# Editing an antibody Fv against a halobacterial cupin

The target, a cupin from Halobacteria: MTLDAGEAVAAHDHPEREIVLYLIEGAIELTLDDEEYDLTAGDIVRFDGRREVSPRAIEPSVALILLAERSSD

The starting Fv, numbered sequentially along each chain: VH: EVQLLESGGGLVQPGGSLRLSCAASGFTFSRYSMSWVRQAPGKGLEWVSAIGNRGRRIYYADSVKGRFTISRDNSKNTLYLQMNSLRAEDTAVYYCVKSGQGDGPEGPEAMASWGRGTTVTVSS VL: QSVLTQPPSVSEAPGQRVTIACSGSSSIDESIDVSWYQQLPGKAPTLLIYYNDERASGVSDRFSGSKSGTSASLAISGLQSEDEADYYCAARDRSTRQWVFGGGTKVTVL

Here is the predicted structure of the unmutated complex.
């Protein structure tokens, strides 16, 4: 995923997945439901795909996004 | 261990005000949204208000909108509820509630950890 | 604004299974997640189930959740006297972002 400065992805979810986001370059404000997190290059975050996610780039950013199947129990 | 300790409850006359506090420990407070939930004597649970981790997203139940103000001070690990224009129907135990399990952003959107509550009585 | 409807009480003999329905035409649809809370007498509530069917940490596998369409259910198998409590479903309205609780169900072990 590549975002220009100020670019945002609308809130969305991936209900059957677990998400890992690795920020390779740049800076992102990551919104998960009502919560906001500042990410900088090298940061990794894992969250349940049922949460509504909306990344917004503070500066030009490159992120790796992995969508993994949720383990059943 | 997540700990949530409410204080500031008491007896107040109708039309009065109270400020509830919730001291949080055992997790990184500034990473989580918080809620207030209340329970009138012998009644069910009623959600009152929620606030995002940075205080930017704030929501209220219709029954308290305009009278109650939720806030947080992340430097003091404290959640607040300012209650104005109190009414008899506001009489309840008020619970401080943390979203998500554990210490990290990967927790679920759910009311995962609850304090012991503080009692507010509005009576003439 | 949305309403979640639960039966006011259910009861069963020890060792048996009970189910508690939670329904709401406008609060629960295919995309809305339901959570369940246990409140023991005189205690604060605790989270049992989130995301319809996921058990919270430390919750016995005797508790299970499910959701079908606009209806959710909590099941308690192998009913024990310590399961006597009030149980609440909850969901978050997508448009208002307000949480809504069901009215609660009192479980009695006979």
């Amino acid at each position: 995923m590549t975002l220009d400065a100020g670019e945002a992805v609308a809130a969305h979810d991936h209900p059957e997945r677990e998400i890992v986001l690795y920020l390779i370059e740049g800076a992102i404000e990551l919104t998960l439901d009502d919560e906001e997190y500042d990410l900088t290059a090298g940061d990794i975050v894992r969250f349940d795909g049922r949460r509504e996610v909306s990344p917004r780039a503070i500066e030009p950013s490159v992120a790796l996004i992995l969508l993994a199947e949720r383990s059943s129990d | 261990e997540v700990q949530l300790l409410e204080s500031g409850g008491g007896l107040v006359q109708p039309g009065g005000s109270l400020r509830l506090s919730c001291a949080a420990s055992g997790f990184t407070f500034s990473r989580y949204s918080m809620s207030w939930v209340r329970q009138a004597p012998g009644k069910g649970l009623e959600w009152v208000s929620a606030i995002g981790n940075r205080g930017r997203r704030i929501y209220y139940a219709d029954s308290v909108k305009g009278r109650f103000t939720i806030s947080r001070d992340n430097s003091k690990n404290t959640l607040y509820l300012q209650m104005n224009s109190l009414r008899a129907e506001d009489t309840a135990v008020y619970y401080c509630v943390k979203s998500g399990q554990g210490d990290g952003p990967e927790g679920p959107e759910a009311m995962a950890s609850w304090g012991r509550g503080t009692t507010v009585t509005v009576s003439s | 604004q949305s309403v979640l409807t639960q039966p006011p009480s259910v009861s069963e003999a020890p060792g048996q299974r009970v189910t508690i329905a939670c329904s709401g035409s406008s609060s629960i649809d295919e995309s809305i997640d339901v959570s369940w809370y246990q409140q023991l007498p005189g205690k604060a509530p605790t989270l049992l189930i989130y995301y319809n069917d996921e058990r919270a940490s430390g919750v016995s596998d005797r508790f299970s959740g499910s959701k079908s369409g606009t209806s959710a259910s909590l099941a308690i198998s192998g009913l024990q006297s310590e399961d006597e409590a009030d149980y609440y479903c909850a969901a978050r309205d997508r448009s208002t972002r307000q949480w809504v609780f069901g009215g609660g169900t009192k479980v009695t072990v006979l």

All structures and effects on binding were computed rather than measured, and may be mistaken.

1. Heavy-chain Arg56→Asn ranked far worse than the starting baseline. This CDR-H2 arginine had formed salt bridges with target Glu29 and Glu36. The shorter, neutral asparagine could not replace those charge pairs, which may explain why the design had no reliable placement on the target.

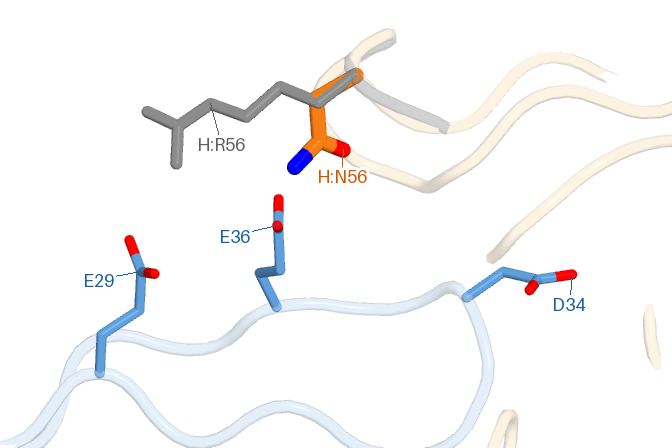
Heavy-chain Arg56→Asn overlaid on the baseline pose, with the old side chain gray, the new one orange and target Glu29, Asp34 and Glu36 blue. The close-ups each come from a single predicted structure, whose polar contacts are dashed; the discussion ignores those that don't recur across predictions.

2. Light-chain Asp33→Tyr was predicted to weaken binding greatly. The CDR-L1 aspartate had only grazed target Arg50, and with tyrosine the modelled complex became uncertain. So faint a contact did not explain the drop.

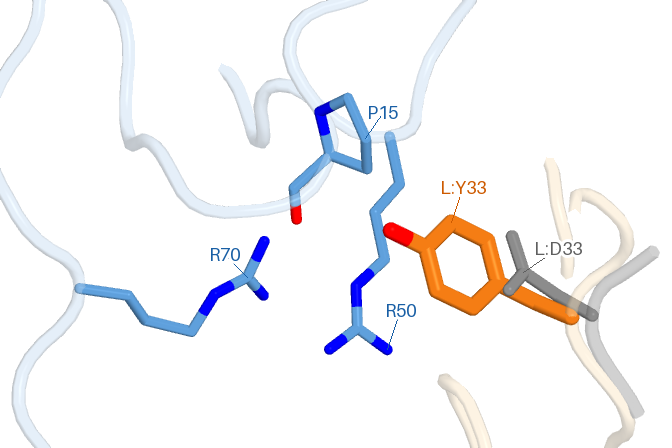
Light-chain Asp33→Tyr overlaid on the baseline pose, with target Pro15, Arg50 and Arg70.

3. With heavy-chain Asn53→Leu, the design ranked far worse. In CDR-H2, the asparagine had rested against target Glu35 and hydrogen-bonded to the backbone of target Glu36. No dependable pose emerged, perhaps because a leucine side chain cannot make that bond.

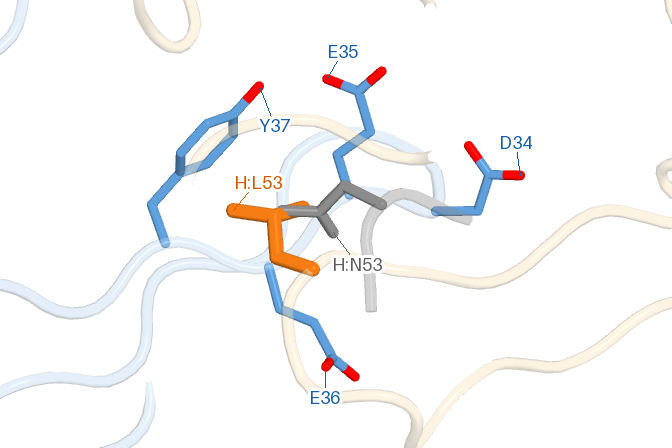
Heavy-chain Asn53→Leu, with target Glu35, Glu36 and Tyr37.

4. Heavy-chain Asn53→Lys also ranked far worse, again without a trustworthy pose. Lysine's charge matched the nearby target Glu35 and Glu36, so the position probably needed asparagine's compact hydrogen-bonding geometry more than a positive charge.

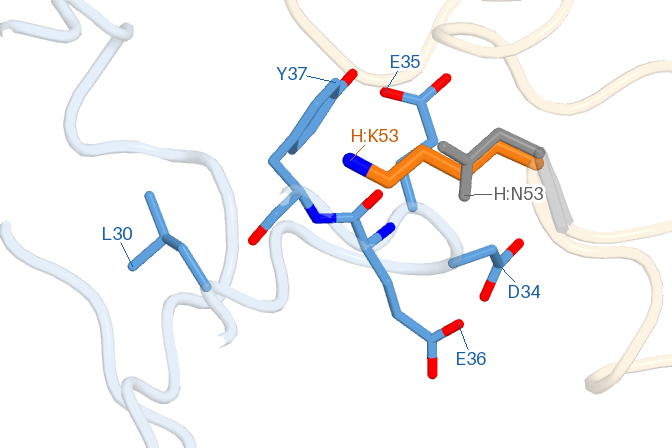
Heavy-chain Asn53→Lys overlaid on the baseline pose, with target Asp34, Glu35 and Glu36.

5. Heavy-chain Gly52→Pro with light-chain Asn52→Ser/Arg97→Leu was predicted to weaken binding sharply. The glycine and asparagine had merely brushed target Asp34 and Arg50, respectively, whereas the CDR-L3 arginine had formed salt bridges with target Asp34 and Glu52. The pose became uncertain, possibly through losing those bridges or through proline constraining CDR-H2.

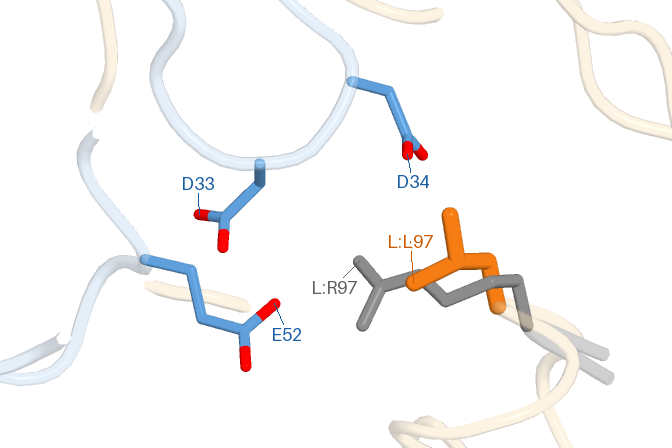
Light-chain Arg97→Leu overlaid on the baseline pose, with target Asp33, Asp34 and Glu52.

6. Heavy-chain Arg56→Trp/Arg57→Leu/Pro105→Ala ranked far worse. Between them, the arginines had paired with target Glu29 and Glu36, while the CDR-H3 proline had lain against target Tyr37 and Val45. The design could not be placed reliably. Removing positive charge from an acidic surface was a plausible cause, though no edit was isolated.

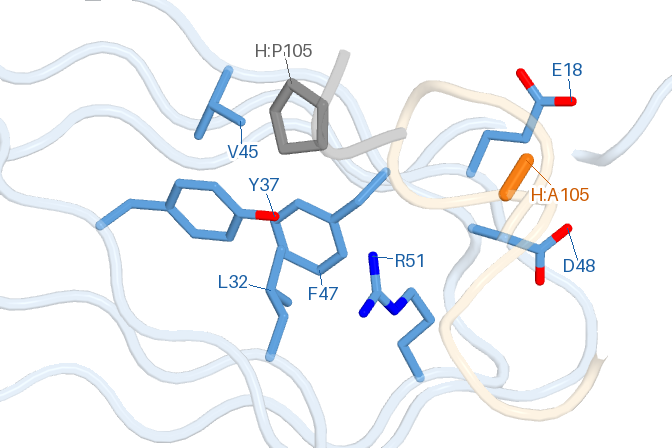
Heavy-chain Pro105→Ala overlaid on the baseline pose, with target Tyr37, Val45 and Arg51.

7. The design with heavy-chain Gly52→Glu/Ser99→Gly ranked far worse and gave no convincing complex. The edits removed the serine's hydrogen bond to target Glu35 and added an acid where glycine had grazed target Asp34. Either the lost bond or charge repulsion could have been responsible.

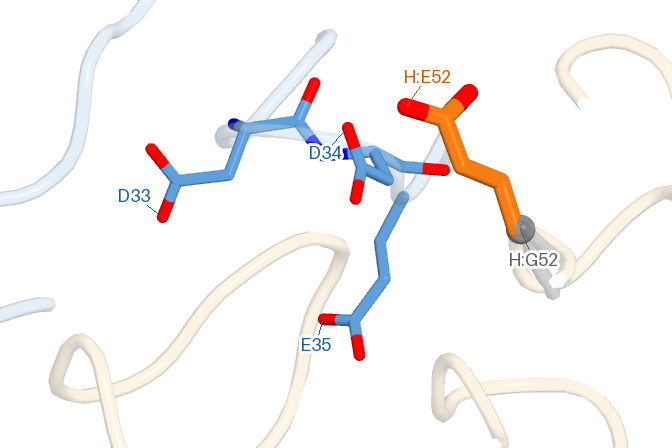
Heavy-chain Gly52→Glu overlaid on the baseline pose, with target Asp33, Asp34 and Glu35.

8. Heavy-chain Tyr32→His/Glu109→Arg was predicted to strengthen binding greatly and became the baseline. The CDR-H3 glutamate had sat close to the like charges of target Asp33 and Asp34. Arginine instead formed a salt bridge with target Asp33 and a hydrogen bond to the backbone of target Arg50, although some contacts elsewhere were lost. In CDR-H1, histidine only skimmed target Glu35, as tyrosine had. Charge reversal offered a plausible explanation, but the edits were not tested separately.

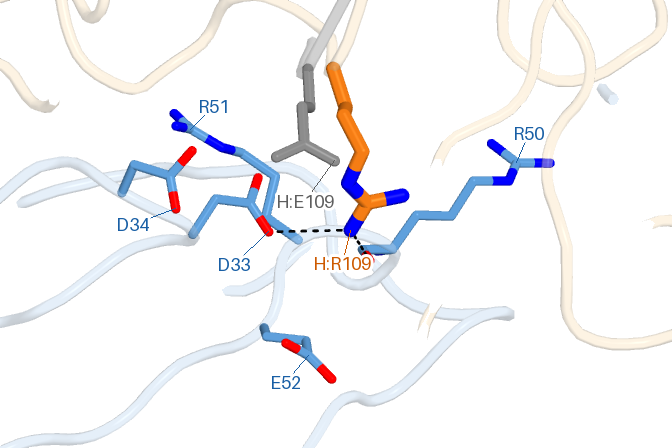
Heavy-chain Glu109→Arg, with target Asp33, Asp34 and Arg50.

9. Heavy-chain Pro105→Ile/Pro108→Tyr/Arg109→Lys ranked better, and all three edits were carried forward. Isoleucine kept proline's contacts with target Tyr37, Val45 and Arg51 and also reached target Leu32 and Phe47. Neighbouring heavy-chain Gly104 gained a backbone hydrogen bond to target Tyr37. The new tyrosine made no lasting contact, and lysine only brushed target Asp33 and Arg50 in this model. Fuller coverage of the hydrophobic patch may have outweighed the loss of arginine's bonds.

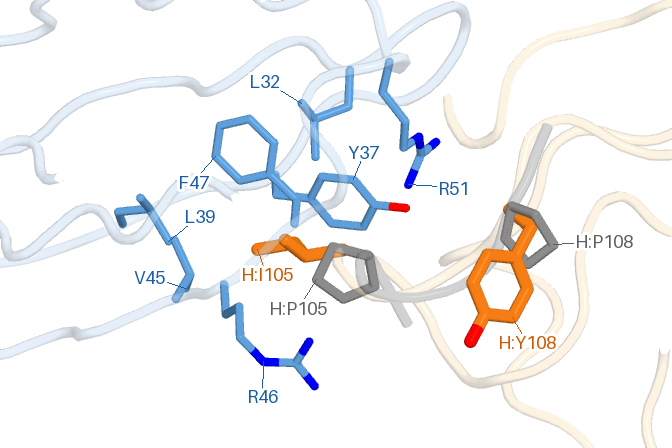
Heavy-chain Pro105→Ile/Pro108→Tyr, with target Leu32, Tyr37, Val45 and Phe47.

10. Heavy-chain Ile105→Leu with light-chain Arg92→His was predicted to weaken binding. Leucine, which branches differently, no longer reached target Phe47, and the histidine in CDR-L3 lost arginine's salt bridge to target Asp34. Either loss may have mattered, and salt bridges gained by heavy-chain Arg56 and Lys109 apparently did not compensate.

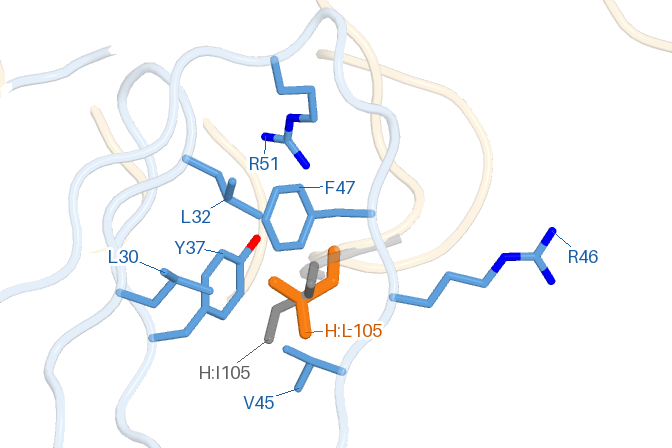
Heavy-chain Ile105→Leu, with target Leu32, Tyr37, Val45 and Phe47.

11. With heavy-chain Arg31→Gly/Asp103→Glu/Ile105→Arg, the design ranked far worse. Heavy-chain position 105 lost target Leu32 and Phe47, suggesting that a charged side chain suited this nonpolar patch poorly. The CDR-H1 glycine kept a backbone hydrogen bond to target Tyr37 but no longer packed against it. Neither acid at heavy-chain position 103 made a persistent contact.

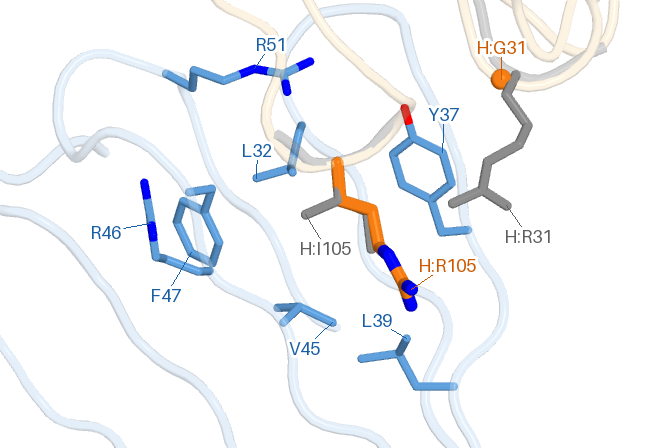
Heavy-chain Arg31→Gly/Ile105→Arg, with target Leu32, Tyr37, Val45 and Phe47.

12. Heavy-chain Arg54→Phe/Arg56→Leu was predicted to weaken binding substantially. Salt bridges to target Glu29 and Asp38 disappeared, along with a hydrogen bond to the backbone of target Glu36. The Fv adopted a different pose, with phenylalanine reaching target Ala27, Thr40 and Ile58, and leucine lying against target Glu29 and Ile58. This packing seemed a poor substitute for charge pairing.

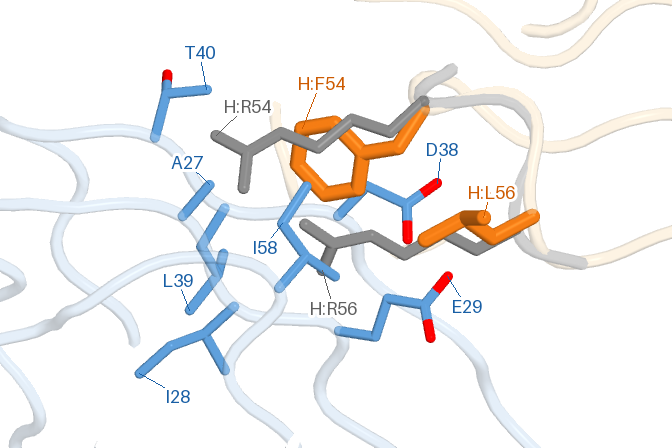
Heavy-chain Arg54→Phe/Arg56→Leu, with the baseline overlaid on the new pose beside target Glu29, Asp38 and Ile58.

13. Light-chain Asp33→Tyr ranked better and joined the baseline. Tyrosine packed against target Arg50, which aspartate had scarcely reached, probably because an aromatic ring offers arginine a broad surface. The same edit had ranked far worse in design 2, so its value appeared to depend on the intervening heavy-chain edits, though the contacts did not show why.

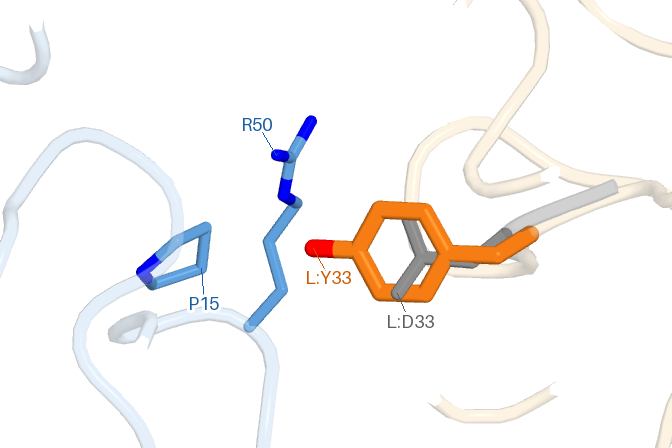
Light-chain Asp33→Tyr, with target Pro15 and Arg50.

14. Heavy-chain Arg31→Gly/Arg57→Lys with light-chain Gln98→Arg left the ranking essentially unchanged and was not kept. Glycine again lost the packing against target Tyr37, while lysine touched target Asp34 and Glu36 without arginine's salt bridge. Light-chain position 98 made no steady contact either way. Gains elsewhere, including a salt bridge from heavy-chain Arg56 to target Glu36, may have offset the losses.

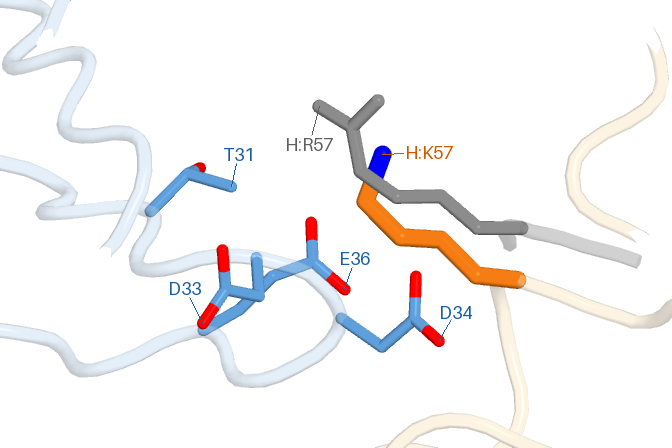
Heavy-chain Arg57→Lys, with target Asp34 and Glu36.

15. Light-chain Tyr33→Glu/Tyr51→Arg ranked worse. Glutamate formed a salt bridge with target Arg50, but light-chain Glu54 lost its own bridge to that residue. In CDR-L2, arginine gave up tyrosine's packing against target Asp48 and Arg50, pairing with target Glu18 while lying against the like-charged target Arg70. Repulsion and lost aromatic packing may have outweighed the new charge pairs.

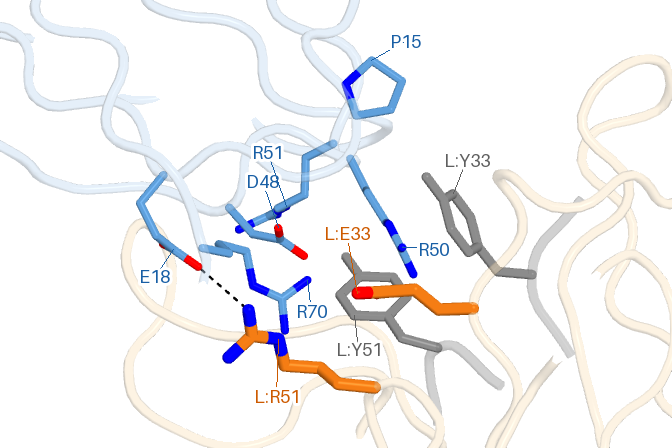
Light-chain Tyr33→Glu/Tyr51→Arg, with target Glu18, Asp48, Arg50 and Arg70.

16. Heavy-chain Glu106→Pro with light-chain Ser31→Asp/Tyr33→Asp was predicted to weaken binding greatly. Direct contacts changed little: proline still grazed target Arg46, light-chain Asp31 made no lasting contact, and light-chain Asp33 still lay against target Arg50. However, heavy-chain Gly104, Ile105 and Lys109 lost hydrogen bonds to target Arg51, Tyr37 and Arg50, respectively. Proline may have distorted CDR-H3, adding to the cost of undoing design 13.

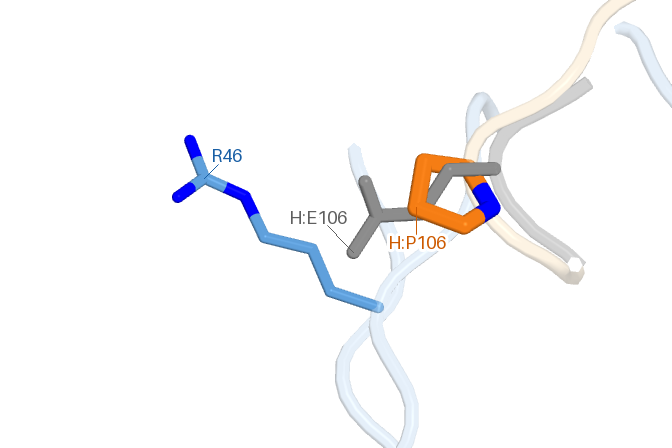
Heavy-chain Glu106→Pro, with target Arg46.

Design 13 was the best overall, ranking far better than the start with a confidently predicted interface. It carried heavy-chain Tyr32→His/Pro105→Ile/Pro108→Tyr/Glu109→Lys and light-chain Asp33→Tyr.

Its sequence: VH: EVQLLESGGGLVQPGGSLRLSCAASGFTFSRHSMSWVRQAPGKGLEWVSAIGNRGRRIYYADSVKGRFTISRDNSKNTLYLQMNSLRAEDTAVYYCVKSGQGDGIEGYKAMASWGRGTTVTVSS VL: QSVLTQPPSVSEAPGQRVTIACSGSSSIDESIYVSWYQQLPGKAPTLLIYYNDERASGVSDRFSGSKSGTSASLAISGLQSEDEADYYCAARDRSTRQWVFGGGTKVTVL

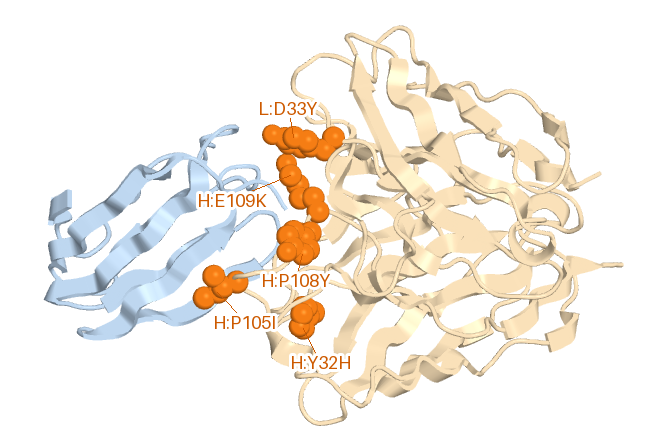
The final complex, with the target pale blue, the Fv pale orange and side chains that differ from the start as orange spheres.

The predictions favored positive charge facing the target's acidic stretch from Glu29 to Asp38, supplied by heavy-chain Arg54, Arg56, Arg57 and Lys109, the last paired with target Asp33 in the final model. Light-chain Arg92 paired with target Asp34, and light-chain Arg94 and Arg97 with target Glu52. Small polar side chains at heavy-chain Ser33, Asn53 and Ser99 provided hydrogen bonds around target Glu35 and Glu36.

For packing, the predictions favored isoleucine at heavy-chain position 105 against target Leu32, Tyr37, Val45 and Phe47. They also favored light-chain Tyr51 against target Arg50, joined by light-chain Tyr33 once the heavy-chain edits were present. They argued against acids facing the acidic stretch, neutral replacements for the CDR-H2 arginines, leucine or lysine at heavy-chain position 53, charge in the hydrophobic patch and disruption of CDR-H3's backbone hydrogen bonds, though several of these preferences were inferred from combined edits.